# A nanobody against uroporphyrin-III C-methyltransferase

The target is uroporphyrin-III C-methyltransferase from Gammaproteobacteria: MSSPRTIQCKRAYDEPGDTDGYRVLVDGVWPRGRRKEALKLDEWRKELAPSKKLRQWFKHDPKRWEEFRDRYHRELDKQQRAIDEMLKECNGRTLTLVFGAKETEYNNAEALKEYLQHH

The starting nanobody, numbered sequentially along its chain, is: ELQLVESGGGLVQAGGSLTVSCAASGFTVGNVILHWSRQAPGKERELVATIAFADDTEYADTVKGRFTISRDNAKNTLYLQMNSLKPEDTAMYYCARTLGSQGDIVYWGQGTQVTVSG

The two are predicted to dock like this:
């Protein structure tokens, strides 16, 4: 049995750290105003982002968090191959889920982290 | 396992065209930054073309307007279309991937030889 991986979320606008390990952008659109070199990404996996309709409905409203999480996790159930590839590439390093939103608690990266930790 | 396998090299006359290919396994070509580099005998390896996120492309001045980098996610393959070839384009051509967290370009393949005569 492999050791547990560390999964963390980090805003695209925060500085990349030497201990971030494998860095993956999980938004459907590029973070506004960030140059590609500044993000130090190993991958951009748009297929792991919530659908456009779901993101537009949610708008980071805390009152909608539970429903967003449930619907987003159901979208992620259809992405198991992409998740397996990402985790294999991560290869036991820290996985840093990079996201663009200002909201640091009720966002897609935190919902994805929860999915990965329980599935 | 992570692999990049180059193919499609050969002998071509000056002014001609050739496409080289790089088949990838172990990752999705559309999700990463990929490069073509080349090395002529007795010379250092030089970066020829880059395809980055959102298909943003860059080219060395020596090939701009003649070479086109592209990728096909369905075949998980990177391409370099080379037109108006010159004898100075003769080199071993390598594909490679950037690991952004490490700041490194990594090569896994043996390369494919392109030889331009005349």
């Amino acid at each position: 049995m492999s050791s547990p991986r560390t999964i963390q979320c980090k805003r695209a606008y925060d500085e990349p750290g030497d201990t971030d390990g494998y860095r993956v952008l999980v938004d459907g659109v590029w973070p506004r105003g960030r140059r590609k070199e500044a993000l130090k990404l190993d991958e951009w996996r748009k297929e792991l982002a919530p659908s456009k309709k779901l993101r537009q409905w949610f708008k980071h409203d805390p009152k909608r968090w539970e429903e967003f999480r449930d619907r987003y996790h159901r979208e992620l159930d259809k992405q198991q191959r992409a998740i397996d590839e990402m985790l294999k590439e991560c290869n036991g390093r820290t996985l840093t889920l990079v996201f663009g939103a200002k909201e640091t608690e009720y966002n897609n990266a935190e919902a994805l982290k929860e999915y990965l930790q329980h599935h | 396992e992570l692999q990049l396998v180059e193919s499609g090299g050969g002998l071509v006359q000056a002014g001609g065209s050739l496409t080289v290919s790089c088949a990838a396994s172990g990752f999705t070509v559309g999700n990463v930054i990929l490069h073509w580099s080349r090395q002529a005998p007795g010379k250092e390896r030089e970066l020829v073309a880059t395809i980055a996120f959102a298909d943003d492309t860059e080219y060395a001045d020596t090939v701009k307007g003649r070479f086109t980098i592209s990728r096909d996610n369905a075949k998980n393959t990177l391409y370099l279309q080379m037109n108006s070839l010159k004898p100075e384009d003769t080199a071993m051509y390598y594909c490679a991937r950037t690991l952004g967290s490490q700041g490194d370009i990594v090569y896994w393949g043996q390369g494919t030889q392109v030889t331009v005569s005349g």

Every structure and binding effect described here is computed, and none has been measured.

## CDR1 and CDR2 beside the target's W44

How does a nanobody with N to S at position 31 stack up against the starting sequence, our first working design? It falls behind in predicted binding. In CDR1, N31 makes a backbone-to-backbone hydrogen bond with the target's W44 and rests against that residue. Serine keeps the backbone bond, adds a hydrogen bond to the target's E43 and leans on R45 instead of W44. The new contacts apparently do not repay the lost packing, so N31 stays.

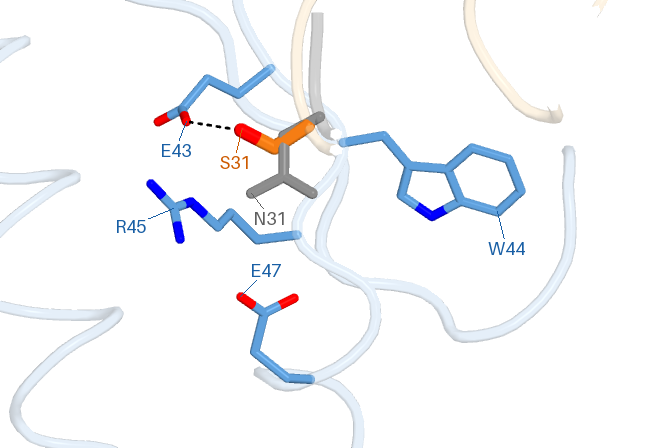
N to S at position 31, with the old side chain in gray, the new one in orange and target residues E43, W44, R45 and E47 in blue. Only one of the repeated predictions is pictured each time, with dashes for its possible hydrogen bonds; the text goes by what most predictions agree on, which may be fewer bonds.

If we built N to V at position 31, would it beat the working design? Probably not, since the two are predicted to be about even. Valine keeps the backbone bond to the target's W44 and packs against E43. It too gives up the packing on W44, so that loss alone cannot explain serine's result. With nothing gained, we keep N31.

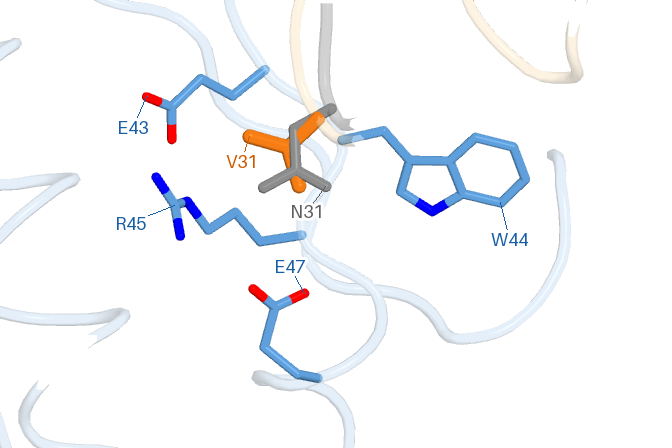
N to V at position 31, beside target residues E43, W44, R45 and E47.

Would F to L at position 53 improve our binder? No, it is a large predicted setback. In CDR2, the F53 ring nestles against the target's W30, L41, E43 and W44. With leucine, the nanobody cannot be placed reliably. Leucine is hydrophobic too, but it lacks the broad, flat face that probably suits those tryptophans.

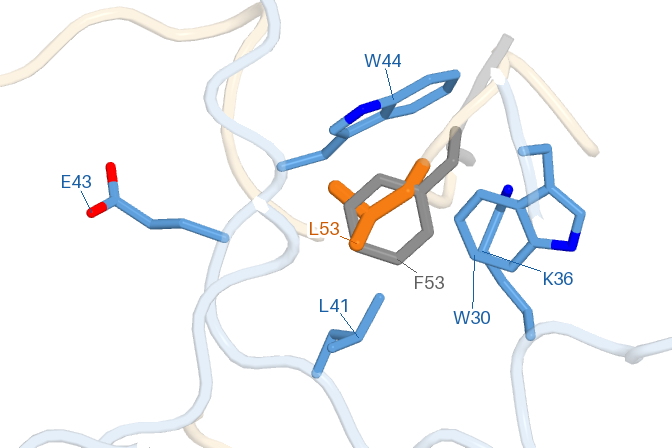
F to L at position 53, with target residues W30, K36, L41, E43 and W44.

## The binding loops across the target's D42, W44 and E89

Can you tell whether L to V at position 99 damages the interface? Yes, predicted binding suffers badly. L99, in CDR3, only grazes the target's D42, yet the valine variant has no dependable binding position. So light a contact does not explain the loss, though leucine may help shape the loop.

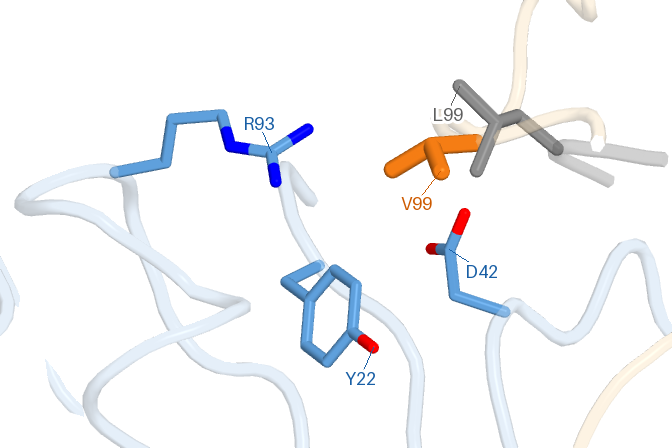
L to V at position 99, near target residues Y22, D42 and R93.

Suppose someone claims that F to Y at position 27 impairs recognition of the target. Is that true? By the prediction, it is. F27, in CDR1, brushes the target's E89, and tyrosine presses more fully against it. Elsewhere, however, the binder's T28 loses its hydrogen bond to the target's E85, and the binder's S101 loses its bonds to the target backbone at G21 and K40. Making room for the hydroxyl may shift the whole nanobody.

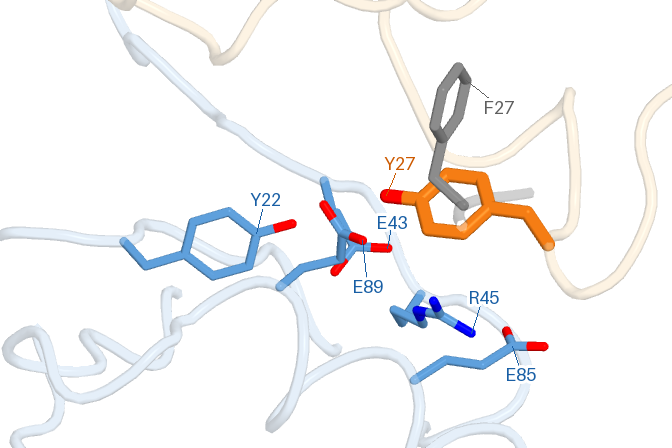
F to Y at position 27, with target residues Y22, E43, R45, E85 and E89.

Does F to G at position 53 make a stronger or a weaker binder? A far weaker one is predicted. Glycine removes the entire side chain that lies against the target's W30, L41, E43 and W44, and no convincing complex emerges. That hydrophobic patch is presumably left uncovered.

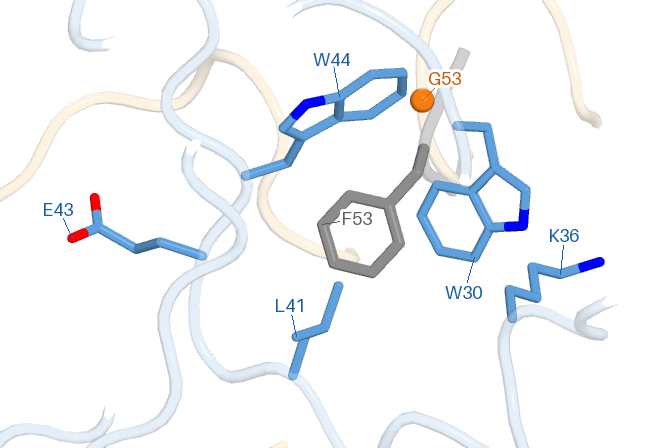
F to G at position 53, overlaid on the working design's pose, with target residues W30, L41, E43 and W44.

How does M in place of F at position 53 compare with the working design? It is far behind in modelled binding, with no reliable fit to the target. Methionine is long and nonpolar, but also flexible. Together with leucine and glycine, it suggests that the target's W30 and W44 favor a rigid aromatic partner.

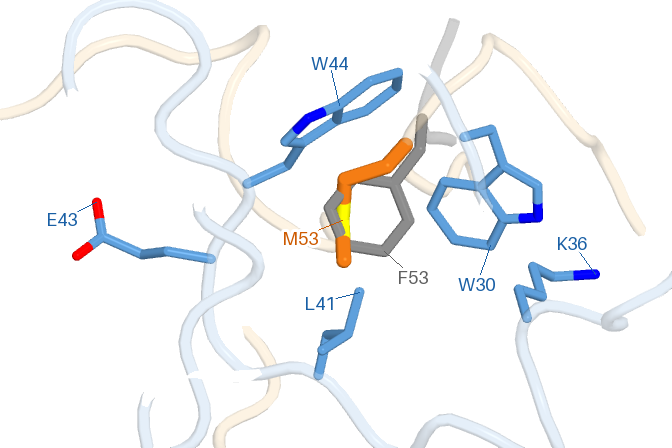
F to M at position 53, among target residues W30, K36, L41, E43 and W44.

Assuming we made T to Y at position 28, would it outdo the working design? Probably not, as it is expected to fall far short. The small hydroxyl-bearing T28 in CDR1 hydrogen-bonds to E85 on a target helix. Tyrosine holds its hydroxyl much farther out, on a bulky ring that may not fit here, and the variant's placement becomes uncertain.

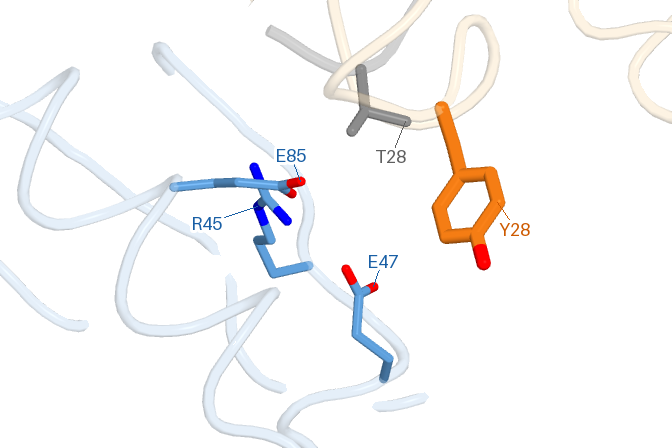
T to Y at position 28, near target residues R45, E47 and E85.

Would adopting N to Q at position 31 give us a better binder? No, the computed setback is severe. Glutamine keeps the amide and adds just one carbon, yet the model no longer settles on a bound arrangement. The extra reach may disturb the close backbone pairing with the target's W44, which the shorter asparagine, serine and valine all preserve.

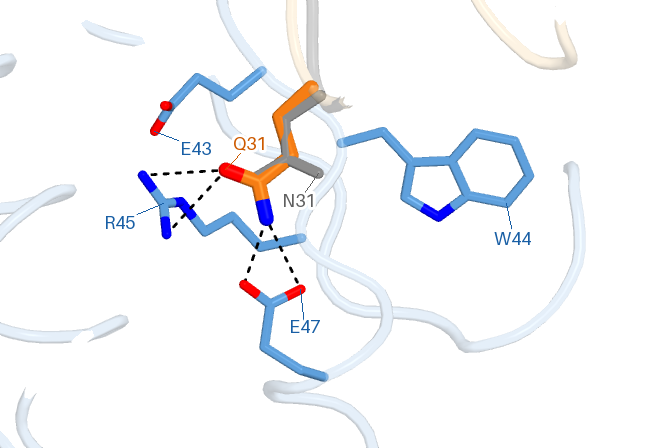
N to Q at position 31, beside target residues E43, W44, R45 and E47.

## The edge of CDR2

Can we say whether A to E at position 54 harms the interface? It likely does not, as predicted binding holds. A54 makes only glancing contact with the target's W44, whereas glutamate lies against it and forms a salt bridge with the target's K46. The cost of drawing charged groups out of water may cancel that gain. The swap is not carried forward.

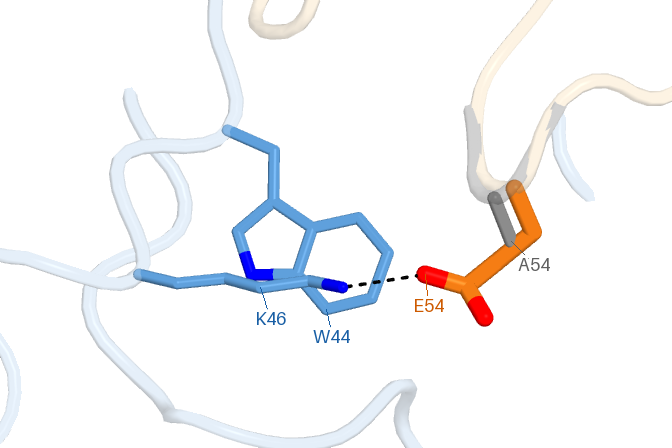
A to E at position 54, with target residues W44 and K46.

Is it true that A to P at position 54 would impair recognition? Yes, modelled binding drops. Proline only skims the target's W30 and W44. Meanwhile, the binder's T28 loses its hydrogen bond to the target's E85, and the binder's S101 lets go of the target backbone at G21 and K40. A constrained CDR2 may tilt the nanobody enough to break these distant bonds.

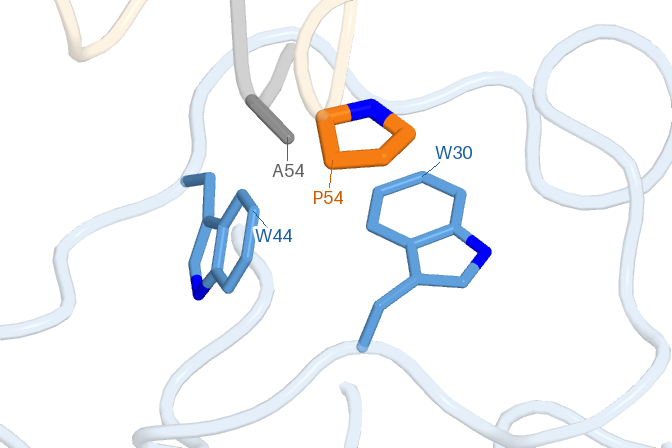
A to P at position 54, with target residues W30 and W44.

## CDR3 around the target's D42

Is the nanobody stronger or weaker with S to A at position 101? It is predicted to be weaker. S101 hydrogen-bonds to the target backbone at G21 and K40, and to the target's D42 through both backbone and side chain. Alanine lacks the hydroxyl that supplies part of this network, which may be why the variant finds no clear seat.

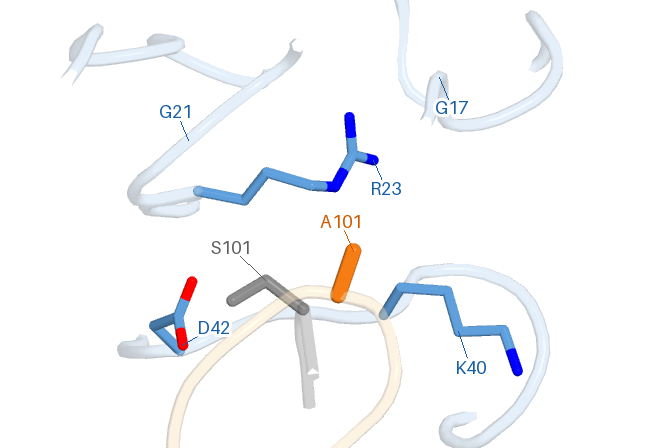
S to A at position 101, near target residues G17, G21, R23, K40 and D42.

Where does S to G at position 101 stand against the working design? It also trails in predicted binding, and its position on the target is unresolved. Glycine, like alanine, offers no side-chain bond to the target's G21 or D42. The two trials point to the hydroxyl as the useful feature.

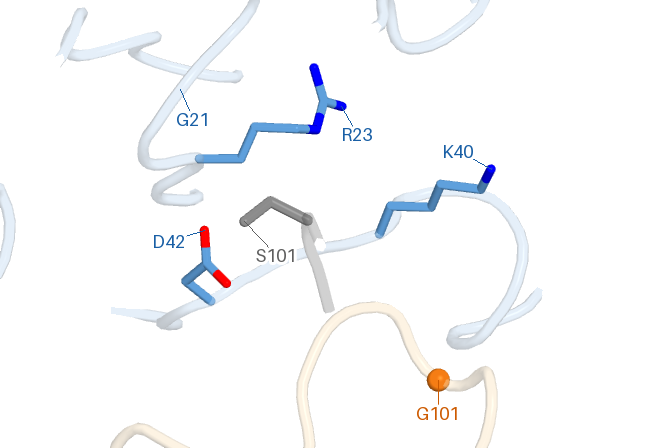
S to G at position 101, overlaid on the working design's pose, with target residues G21, R23, K40 and D42.

Were we to build L to H at position 99, would it bind better? Probably not, since it is expected to fall short, though by less than valine. Histidine could in principle hydrogen-bond to the target's D42, which leucine hardly reaches, but no trustworthy complex appears to support that idea. The contacts again leave the preference for leucine unexplained.

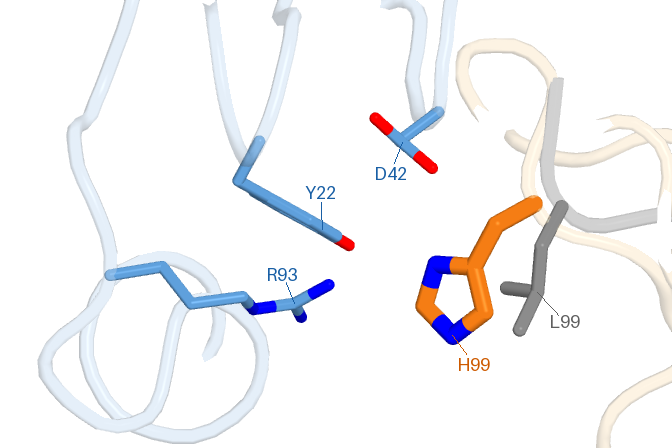
L to H at position 99, near target residues Y22, D42 and R93.

Would moving to a variant with R to Y at position 97 be an improvement? No, it is a major setback in predicted binding. R97 hydrogen-bonds to the target's Y22 and forms a salt bridge with its E89. Tyrosine cannot supply the positive charge, a likely reason the variant docks without any certainty. The working design is still the starting sequence.

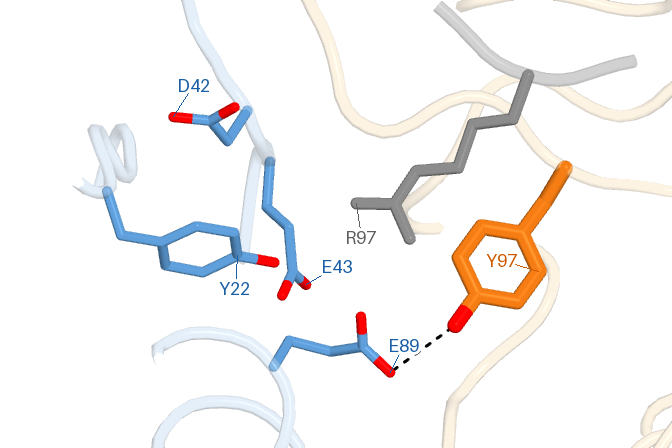
R to Y at position 97, with target residues Y22, D42, E43 and E89.

Can you tell whether G to P at position 100 damages the interface? It does not, and predicted binding benefits. Glycine offers a backbone hydrogen bond to the target's D42, while proline instead lays its ring against K40, L41 and D42. The binder's S101 loses its backbone bond to the target's K40, but the binder's Q102 now rests on the target's R93. Added packing and a stiffer loop plausibly outweigh the lost bonds. P100 joins the working design.

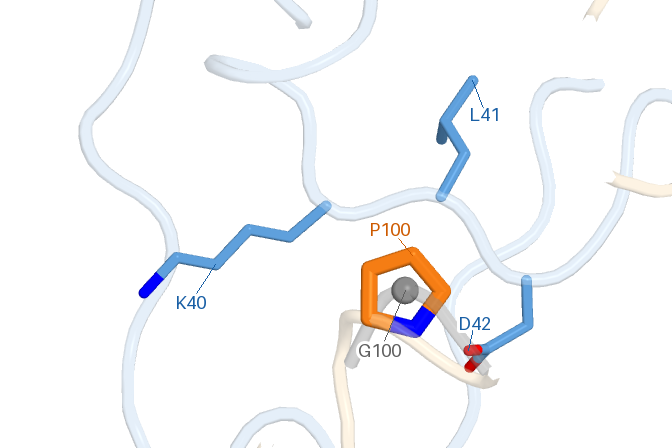
G to P at position 100, with target residues K40, L41 and D42.

## CDR1, the base of CDR3 and the target's E85 and E89

Someone says that F to R at position 27 would impair recognition. Are they right? No, recognition is predicted to improve. Phenylalanine only brushes the target's E85 and E89. Arginine packs against both, forms salt bridges with the target's E43 and E89, and hydrogen-bonds to its Y22. This acidic patch seems to reward a positive charge, which tyrosine lacks, despite the target's own R45 nearby.

The binder's T28 also gains a backbone bond to the target's E85, and the binder's N31 trades packing on the target's W44 for a hydrogen bond to E43. We carry R27 forward with P100.

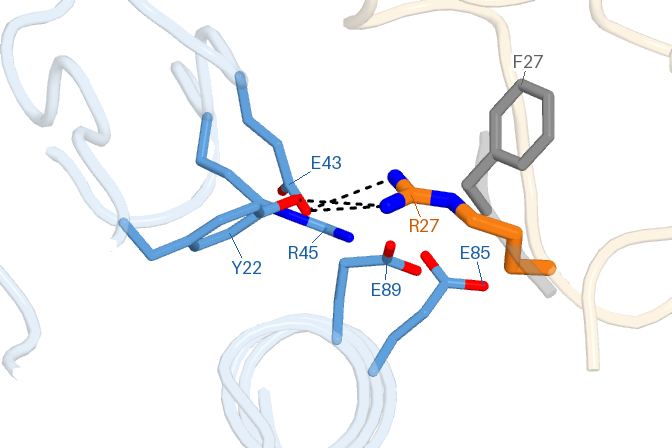
F to R at position 27, with target residues Y22, E43, R45, E85 and E89.

Does V to S at position 106 give a stronger or a weaker binder than this working design? A stronger one, by the prediction. Neither residue at this CDR3 position keeps steady contact with the target, so the effect is probably indirect. The binder's R27 gains a salt bridge with the target's E85, while the binder's Q102 comes away from the target's R93. The loops may be settling differently, though the contacts do not show how. S106 is kept.

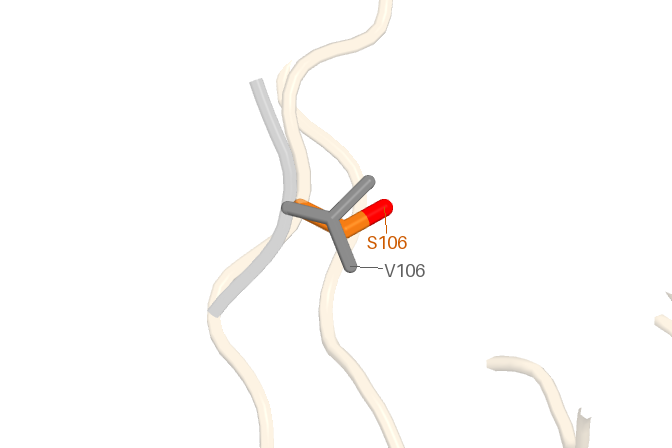
V to S at position 106, with no target residue close enough to be drawn.

How does R to N at position 97 measure up to the working design? It lands far behind in predicted binding. R97 now bonds to the target's Y22 and D42 backbone and pairs with its E89, whereas the short, neutral asparagine holds no lasting contact. The target's E85 also loses its packing and salt bridge with the binder's R27, and its bond to the backbone of the binder's T28. As the tyrosine trial suggests, arginine's charge and reach seem to anchor this region, so R97 stays.

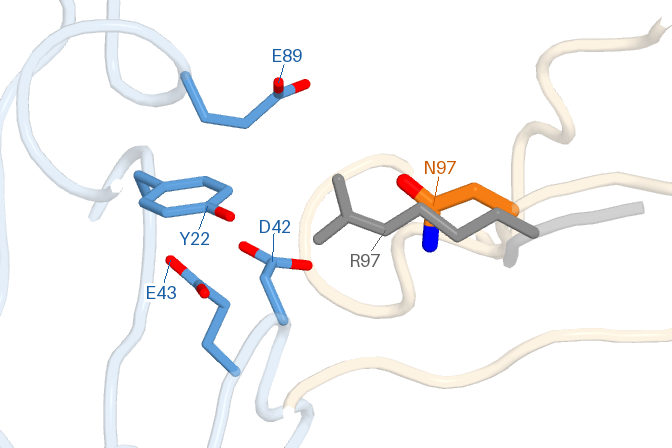
R to N at position 97, with target residues Y22, D42, E43 and E89.

## The whole interface

The best design combines G to P at position 100, F to R at position 27 and V to S at position 106. It is predicted to bind far better than the start, and its interface is modelled with confidence.

Its sequence is: ELQLVESGGGLVQAGGSLTVSCAASGRTVGNVILHWSRQAPGKERELVATIAFADDTEYADTVKGRFTISRDNAKNTLYLQMNSLKPEDTAMYYCARTLPSQGDISYWGQGTQVTVSG

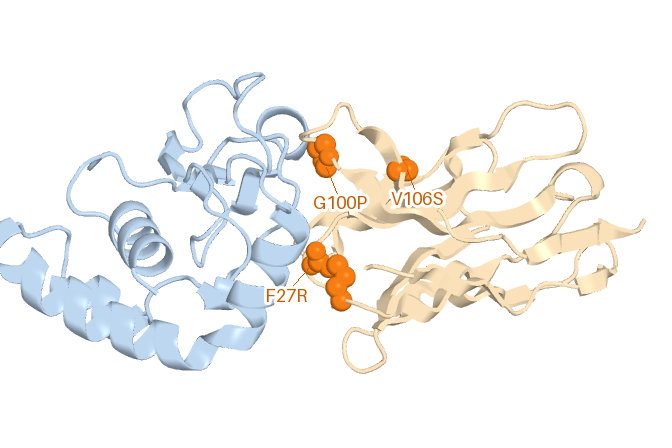
The final complex, with the target in pale blue, the binder in pale orange and the side chains that differ from the start as orange spheres.

What, then, does this target want from a binder? The predictions favor long, positive side chains facing its acidic patch of E43, E85 and E89, supplied by the binder's R27 and R97. They favor an aromatic ring at binder position 53 against the target's W30, L41 and W44. Around the target's D42, they prefer a CDR3 with leucine at 99, proline at 100 for packing and serine at 101 for hydrogen bonds.

In CDR1, the predictions favor a small threonine at 28 to meet the target's E85, and asparagine or valine at 31, where the backbone pairs with the target's W44. Binder position 54 accepts alanine or glutamate, and serine is preferred to valine at 106, away from direct contact.

The swaps to avoid, on these predictions, are those that remove the ring at 53, the arginine at 97 or the hydroxyl at 101. The same goes for tyrosine at 27 or 28, serine or glutamine at 31, proline at 54, and valine or histidine at 99.